# Editing a nanobody against 7,8-dihydroneopterin aldolase

The target is 7,8-dihydroneopterin aldolase from Gammaproteobacteria: MDCVFIEGLEVEAIIGVLDWERTVEQRLLVDLDLGWDNRRPATSGALEDALDYAAVAGVARDCLREGRFHLLETAAEELASVLNERFGVTYRRIVLRKPGAVPGTKSVGVTIVRGGEA

The starting nanobody, numbered sequentially along its chain: QVQLQESGGGLVQAGGSLRLSCAASERISSFLSMGWFRQAPGREREFLAQIYWRSGSTYYAESVKDRTTISRDNAKNTVYLEMNNLNADDTGIYFCAASKGYNLDDPEEVDYWGQGTQVTVSS

Folding the sequences together gives this model.
């Protein structure tokens, strides 16, 4: 399936349920794989047929920063909904990582897939 | 302006359940979150639950999460609160809240408050 992707988007955001987490921004890493028919823009040459990955990154960053979410799972679900609503993408694979959150790991996080039957 | 109207309050027996409704006067799509607070006499408003309108994801205050459910009906622009196993400490005014932002657990971020509905728990 054709996708447009973003890899390693860094977002400073409030995330978590602990008292200190509610007041200190943490670094999140975001990977997105978004279903998109890339043949259309390749054939037409029209920029408006392409998925605007800069706009996607901006929307994702705003969602996570403004959200101040308590759970990564909730953040991922809301981001998936926002991307569907704003860009019309059906297939969405979202990975949210907290680098260094658990000692001895590179990162911990969640992966969700929505619209996976595409 | 947005009007939030709670209903379903009243007298409830200890051990019973409450089911509250909150109808919004405008299309809910202008909000990102809706939820419920309560206020016991002489205390500050206490966050209970919120629902993220777009995704339907929910978040609950720790003190009530095991007996509380928030839900929505998009077609009716309505959010619901169900709470079971009530006790006297649950007596208070229950407020519907809405925000154009994501978080309701900070009352300063609430954009719209309902008028509140009284819930009284008797033994």
């Amino acid at each position: 399936m054709d996708c447009v992707f973003i890899e390693g988007l860094e977002v400073e955001a409030i995330i978590g349920v602990l008292d200190w987490e509610r007041t200190v921004e943490q670094r999140l890493l975001v990977d997105l794989d978004l279903g998109w028919d890339n043949r259309r823009p390749a054939t037409s040459g029209a920029l408006e047929d392409a998925l605007d990955y800069a706009a996607v990154a901006g929307v994702a960053r705003d969602c996570l920063r403004e959200g101040r979410f308590h759970l990564l799972e909730t953040a991922a679900e809301e981001l998936a909904s926002v991307l569907n609503e704003r860009f019309g993408v059906t297939y969405r694979r979202i990975v949210l990582r907290k680098p260094g959150a658990v000692p001895g790991t590179k990162s911990v996080g969640v992966t969700i897939v929505r619209g996976g039957e595409a | 302006q947005v009007q939030l109207q709670e209903s379903g309050g009243g007298l409830v027996q200890a051990g019973g359940s409450l089911r509250l409704s909150c109808a919004a006067s405008e299309r809910i799509s202008s909000f990102l979150s809706m939820g419920w607070f309560r206020q016991a006499p002489g205390r500050e408003r206490e966050f209970l639950a919120q629902i993220y309108w777009r995704s339907g994801s929910t978040y609950y205050a720790e003190s009530v999460k095991d007996r509380t459910t928030i839900s929505r009906d998009n077609a009716k622009n309505t959010v619901y609160l169900e709470m079971n196993n009530l006790n006297a400490d649950d007596t208070g005014i229950y407020f519907c809240a809405a925000s154009k932002g994501y978080n309701l657990d900070d009352p300063e971020e609430v954009d719209y408050w309902g008028q509140g509905t009284q819930v009284t728990v008797s033994s």

Every structure here is computed rather than measured, as is every gain, loss or lack of change.

## R to V at position 54, Y to F at position 59

The binder's R54 forms salt bridges with target E78 and E85 and lies against S81 and V82, while its Y59 touches target H70. Would you expect valine and phenylalanine here to help engagement?

No, they are predicted to hinder it severely, so the starting design remains the incumbent, the best so far. No reliable pose emerges. Losing arginine's reach and charge is a plausible cause, though the tyrosine hydroxyl disappears too.

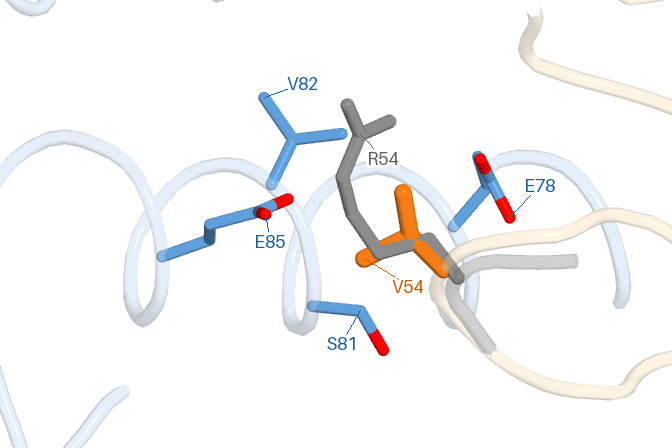
R to V at position 54, with the old side chain gray, the new one orange, and target E78, S81, V82 and E85 blue. These views use one predicted model apiece and draw its polar contacts as dashes; the text goes by what most predictions agree on, which may be fewer bonds.

## Y to H at position 59, N to V at position 103

Binder Y59 rests on target H70, and binder N103 touches target R68 while hydrogen bonding to the backbone of G67. How would histidine and valine change the interaction?

They would strengthen it in the model, and both carry forward. H59 and V103 still meet target H70 and R68, although the G67 bond goes, as does one from binder D105 to H70. Valine may suit the hydrocarbon stretch of R68, but either edit could be responsible.

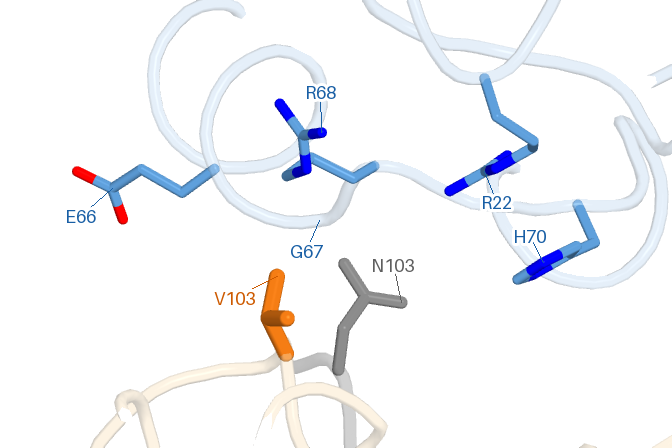
N to V at position 103, near target G67, R68 and H70.

## S to R at position 29, E to D at position 108

Neither S29 in the binder's CDR1 nor E108 in its CDR3 steadily touches the target. In the model, do these edits tighten or loosen the complex?

Neither; it is about the same, and the incumbent stays. The replacements also make no lasting contact, which probably explains the indifference.

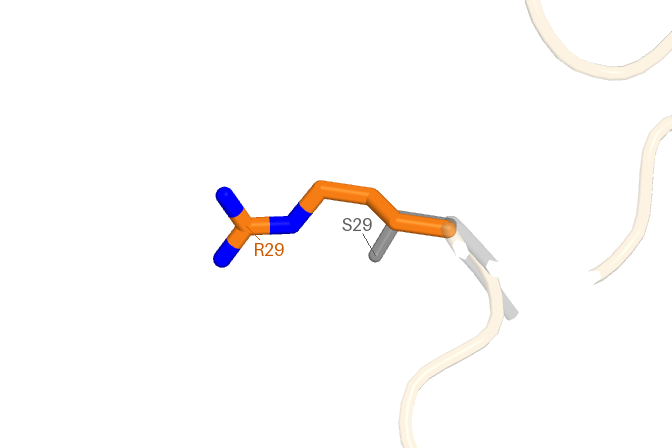
S to R at position 29, with no target residue close enough to draw.

## S to A at position 57, K to R at position 100

Binder S57 grazes target T74 and E77, while binder K100 has no steady partner. Which way does affinity move with alanine and arginine?

Predicted affinity stays roughly put, and neither edit is kept. A57 settles against target E77 and R100 finds no partner, suggesting that the serine hydroxyl is dispensable.

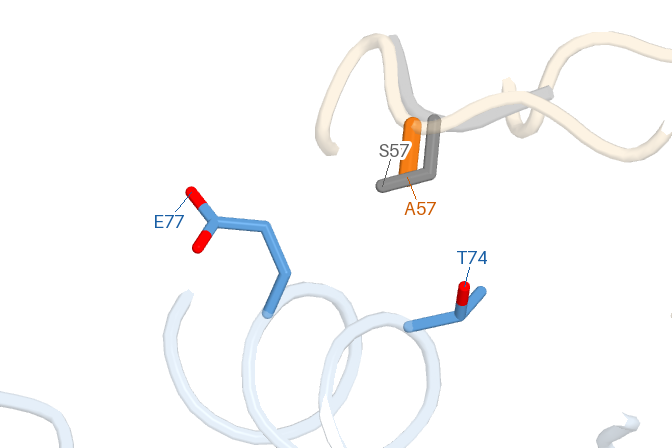
S to A at position 57, beside target T74 and E77.

## R to K at position 54, Y to L at position 102

Binder R54 pairs with target E78 and E85. The incumbent's Y102 lies across target C63, E66, G67, F69 and E78, hydrogen bonding to the last. Should lysine and leucine help the binder engage?

No, modelled engagement suffers greatly, and no dependable pose remains. Lysine keeps the charge but lacks arginine's broad hydrogen-bonding head, while leucine has neither ring nor hydroxyl. Either loss could matter.

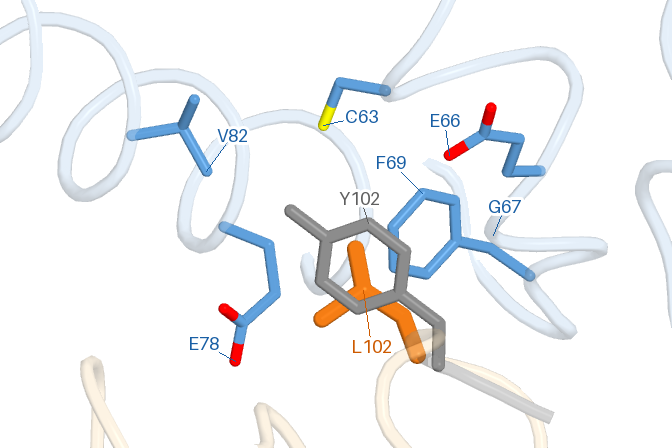
Y to L at position 102, among target C63, E66, G67, F69 and E78.

## R to G at position 54, S to I at position 57

Binder R54 spans E78 and E85 on a target helix, and binder S57 brushes T74 and E77 nearby. What would glycine and isoleucine do to the interaction?

They would weaken it sharply, by prediction, leaving the binder's placement uncertain. Glycine cannot form the salt bridges and may make CDR2 floppier, while isoleucine may crowd the helix.

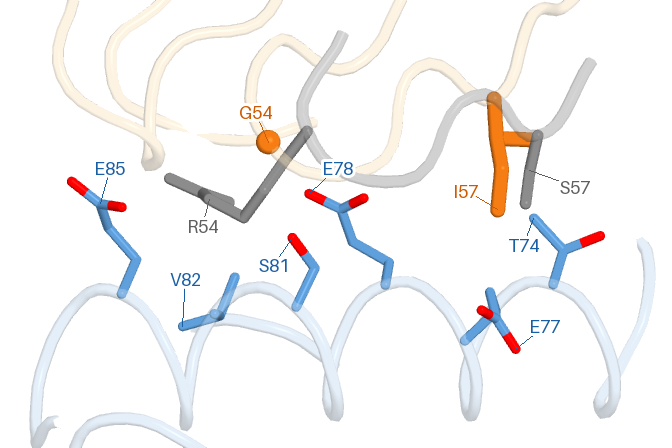
R to G at position 54 and S to I at position 57, with target T74, E77, E78 and E85.

## Y to D at position 52, S to R at position 57

Binder Y52 leans on target F69 and T74, while binder S57 skims T74 and E77. Do these charged replacements tighten or loosen the modelled complex?

They loosen it greatly, and no trustworthy contacts can be read. Aspartate probably substitutes poorly for a ring beside nonpolar F69, and arginine may be too bulky.

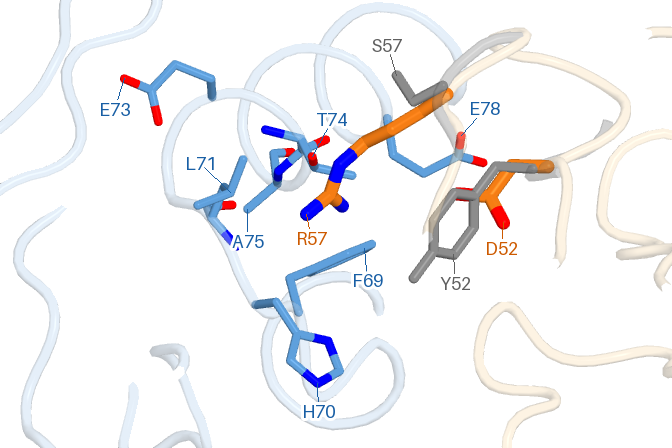
Y to D at position 52 and S to R at position 57, laid onto the incumbent's pose near target F69, E73 and T74.

## Y to A at position 102, V to Q at position 103

Binder Y102 reaches from target C63 and F69 to E78, and binder V103 touches target R68. In which direction do alanine and glutamine move affinity?

Steeply downward in the prediction, with no convincing pose. Alanine would leave the ring's space empty, a likely cost, though glutamine's share is unknown.

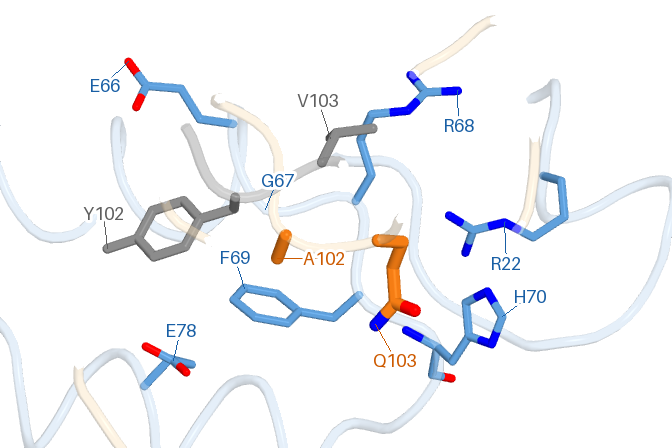
Y to A at position 102 and V to Q at position 103, with target G67, R68, F69 and E78.

## S to M at position 55, S to E at position 57

Binder S55 sits against target E77 and E78, hydrogen bonding to E78, and binder S57 just reaches T74 and E77. Would you expect methionine and glutamate to help?

No, they are expected to hinder engagement badly, and the pose is unresolved. Methionine gives up the hydroxyl, and glutamate may be repelled by this acidic helix.

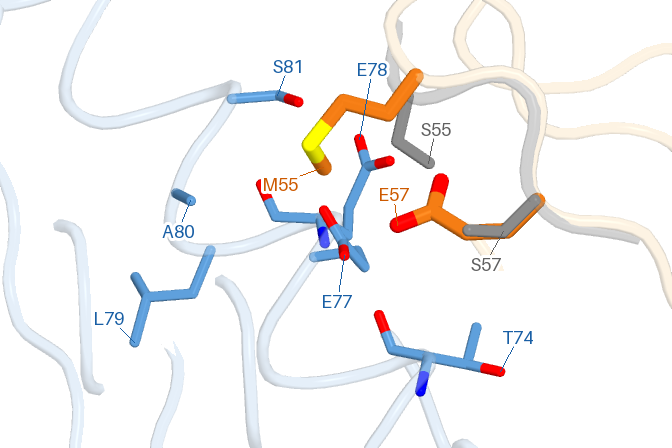
S to M at position 55 and S to E at position 57, laid onto the incumbent's pose by target T74, E77 and E78.

## Y to E at position 52, S to K at position 57

Binder Y52 covers target F69 and T74, with binder S57 at the fringe of T74 and E77. How would glutamate and lysine alter the interaction?

The computed interaction would be much weaker, with no settled pose. As in the earlier step at these positions, a positive charge near target E77 apparently cannot rescue a design whose ring has become an acid.

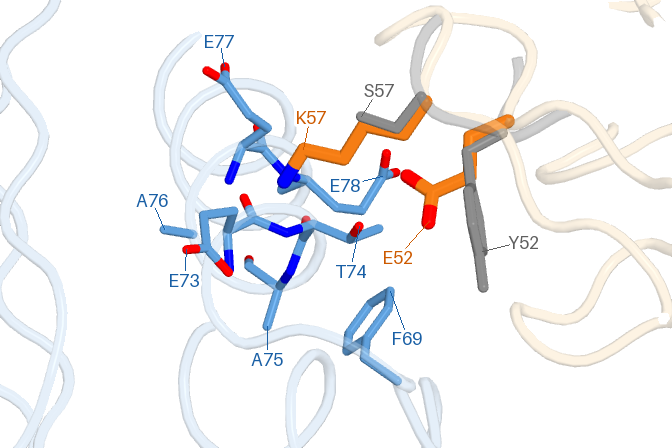
Y to E at position 52 and S to K at position 57, laid onto the incumbent's pose by target F69, T74 and E77.

## W to I at position 53, K to R at position 100

Neither W53 nor K100 of the binder holds a steady target contact. Do isoleucine and arginine tighten or loosen the computed complex?

They tighten it, and both join the incumbent. Neither new residue steadily touches the target, so their contacts do not explain the gain. R100 appeared in an earlier neutral pair, which hints at I53, perhaps through the shape of CDR2, but no step isolates it.

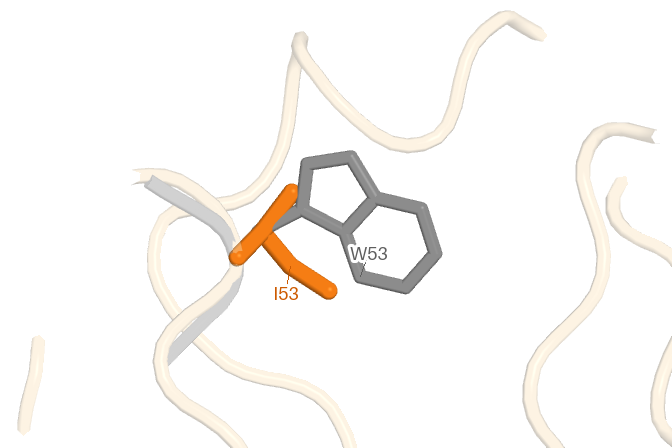
W to I at position 53, with no target residue near enough to show.

## Y to F at position 52, Y to F at position 102

Binder Y52 meets target F69 and T74. Binder Y102 now contacts target C63, E66, G67 and E78, keeping its hydrogen bond to E78. Where does affinity go without the two hydroxyls?

Predicted affinity falls a long way, and the pose becomes doubtful. Rings alone seem insufficient. The E78 bond is the obvious suspect, although the Y52 hydroxyl may also count.

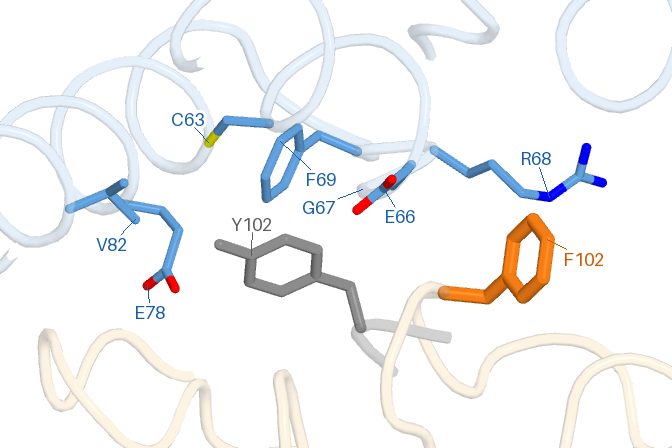
Y to F at position 102, among target C63, E66, G67 and E78.

## S to M at position 55, Y to T at position 102

Binder S55 and Y102 both hydrogen bond to target E78, and S55 now adds a backbone bond to it. Are methionine and threonine likely to aid engagement?

No, the model has them impairing it heavily and offers no firm pose. Methionine lacks a hydroxyl, and threonine's probably falls short of E78.

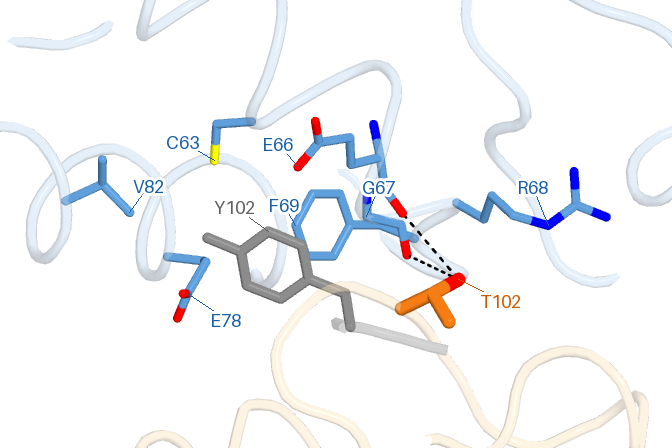
Y to T at position 102, near target C63, E66, G67 and E78.

## R to K at position 54, S to W at position 55

Binder R54 bridges target E78 and E85, while its neighbour S55 nestles against E77 and E78. How would lysine and tryptophan affect the interaction?

They would greatly weaken the predicted interaction, with no credible placement. Tryptophan may not fit serine's space, and lysine may not span both glutamates.

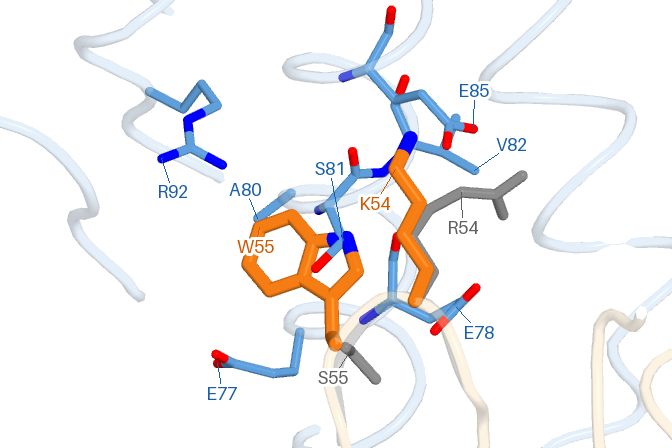
R to K at position 54 and S to W at position 55, laid onto the incumbent's pose by target E77, E78 and E85.

## Y to V at position 52, Y to F at position 102

Binder Y52 presses on target F69 and T74, and binder Y102 hydrogen bonds to target E78. Is the modelled complex tighter or looser with valine and phenylalanine?

Much looser, and its geometry is uncertain. Valine offers less packing surface, but F102 features in both pairs tried at these positions, so its missing hydroxyl could be a common cause.

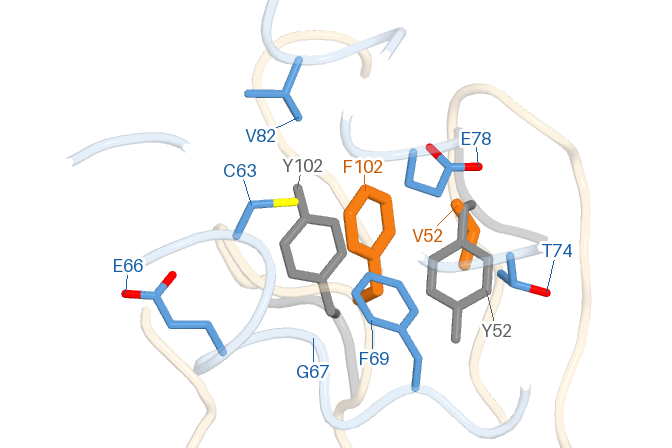
Y to V at position 52 and Y to F at position 102, with target C63, F69, T74 and E78.

## S to R at position 55, Y to N at position 102

The hydroxyls of binder S55 and Y102 share target E78. Which way do arginine and asparagine shift affinity?

Far downward, as computed, without a reliable pose. Arginine's charge suits the acidic helix, but its size may not, and asparagine probably cannot fill the ring's place.

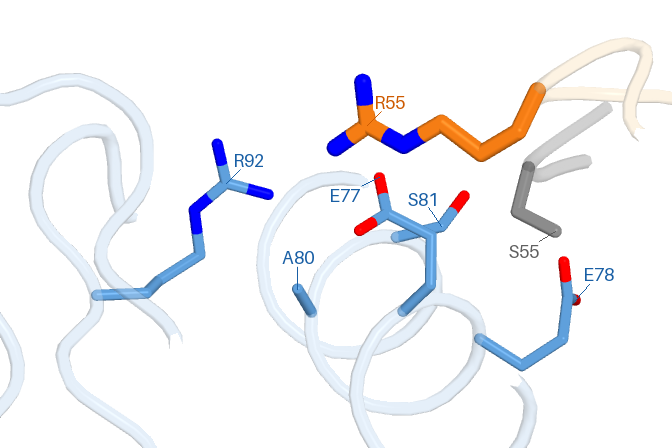
S to R at position 55, beside target E77, E78 and S81.

## H to Y at position 59, V to D at position 103

Binder H59 touches target H70, and binder V103 touches target R68. Would you expect restoring tyrosine and adding aspartate to help?

No, predicted engagement is far poorer. Yet both contacts persist, and D103 even gains a salt bridge with R68, so the contacts do not explain the drop. Stripping water from aspartate may cost more than the bridge repays, and the reversion may contribute.

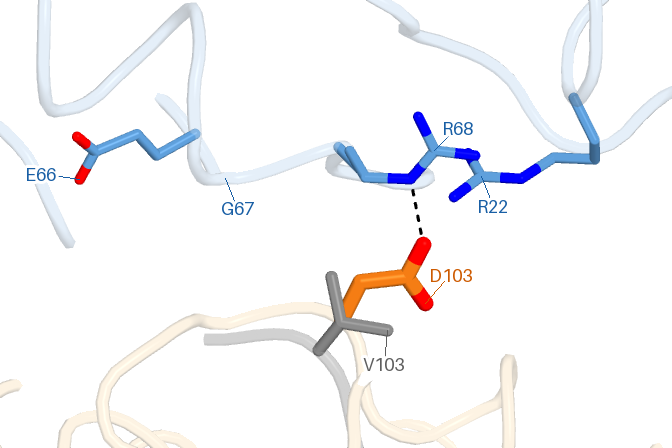
V to D at position 103, near target R22, E66, G67 and R68.

## S to T at position 55, Y to K at position 102

Binder S55 abuts target E77 and E78, and binder Y102 lies along target C63, E66, G67 and E78. How would threonine and lysine change the interaction?

They would weaken it markedly in the model, leaving no clear pose. Threonine's extra methyl may crowd the helix, and flexible lysine probably cannot mimic a flat ring.

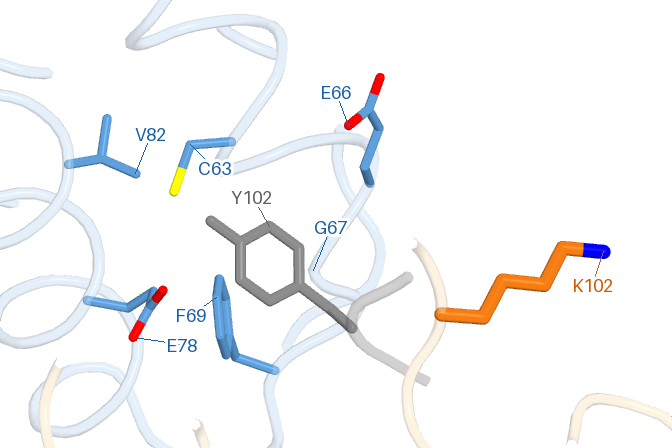
Y to K at position 102, laid onto the incumbent's pose among target C63, E66, G67 and E78.

## What this target wants

The last incumbent is the best design, predicted to be far better than the start. It carries W to I at position 53, Y to H at position 59, K to R at position 100 and N to V at position 103.

Its sequence: QVQLQESGGGLVQAGGSLRLSCAASERISSFLSMGWFRQAPGREREFLAQIYIRSGSTHYAESVKDRTTISRDNAKNTVYLEMNNLNADDTGIYFCAASRGYVLDDPEEVDYWGQGTQVTVSS

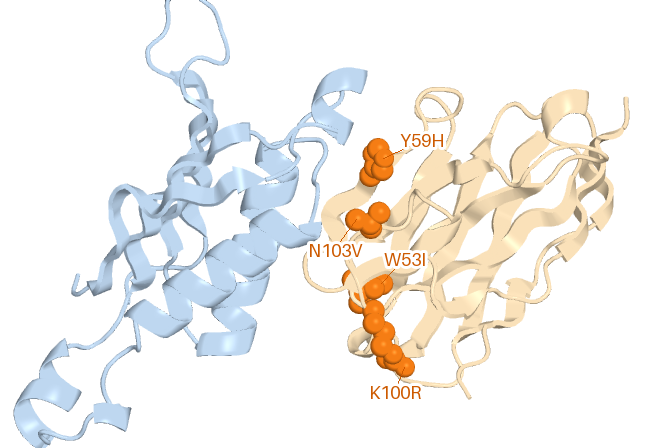
The final complex, with the target pale blue, the binder pale orange and the changed side chains as orange spheres.

The predictions favor a core built around target E78. The binder supplies arginine at 54 to pair with E78 and E85, a small serine at 55 and a tyrosine at 102 to hydrogen bond to E78, and a tyrosine at 52 against target F69 and T74. Every step that alters one of these fares far worse, even with conservative replacements, although paired edits leave individual contributions uncertain.

Around that core, they favor histidine at 59 against target H70 together with valine at 103 against target R68, and isoleucine at 53 together with arginine at 100. Position 57 appears to tolerate alanine, while larger residues there are tested only alongside core edits. The predictions argue against trading away the tyrosines, enlarging S55, replacing R54, or assuming that an added salt bridge means a better design.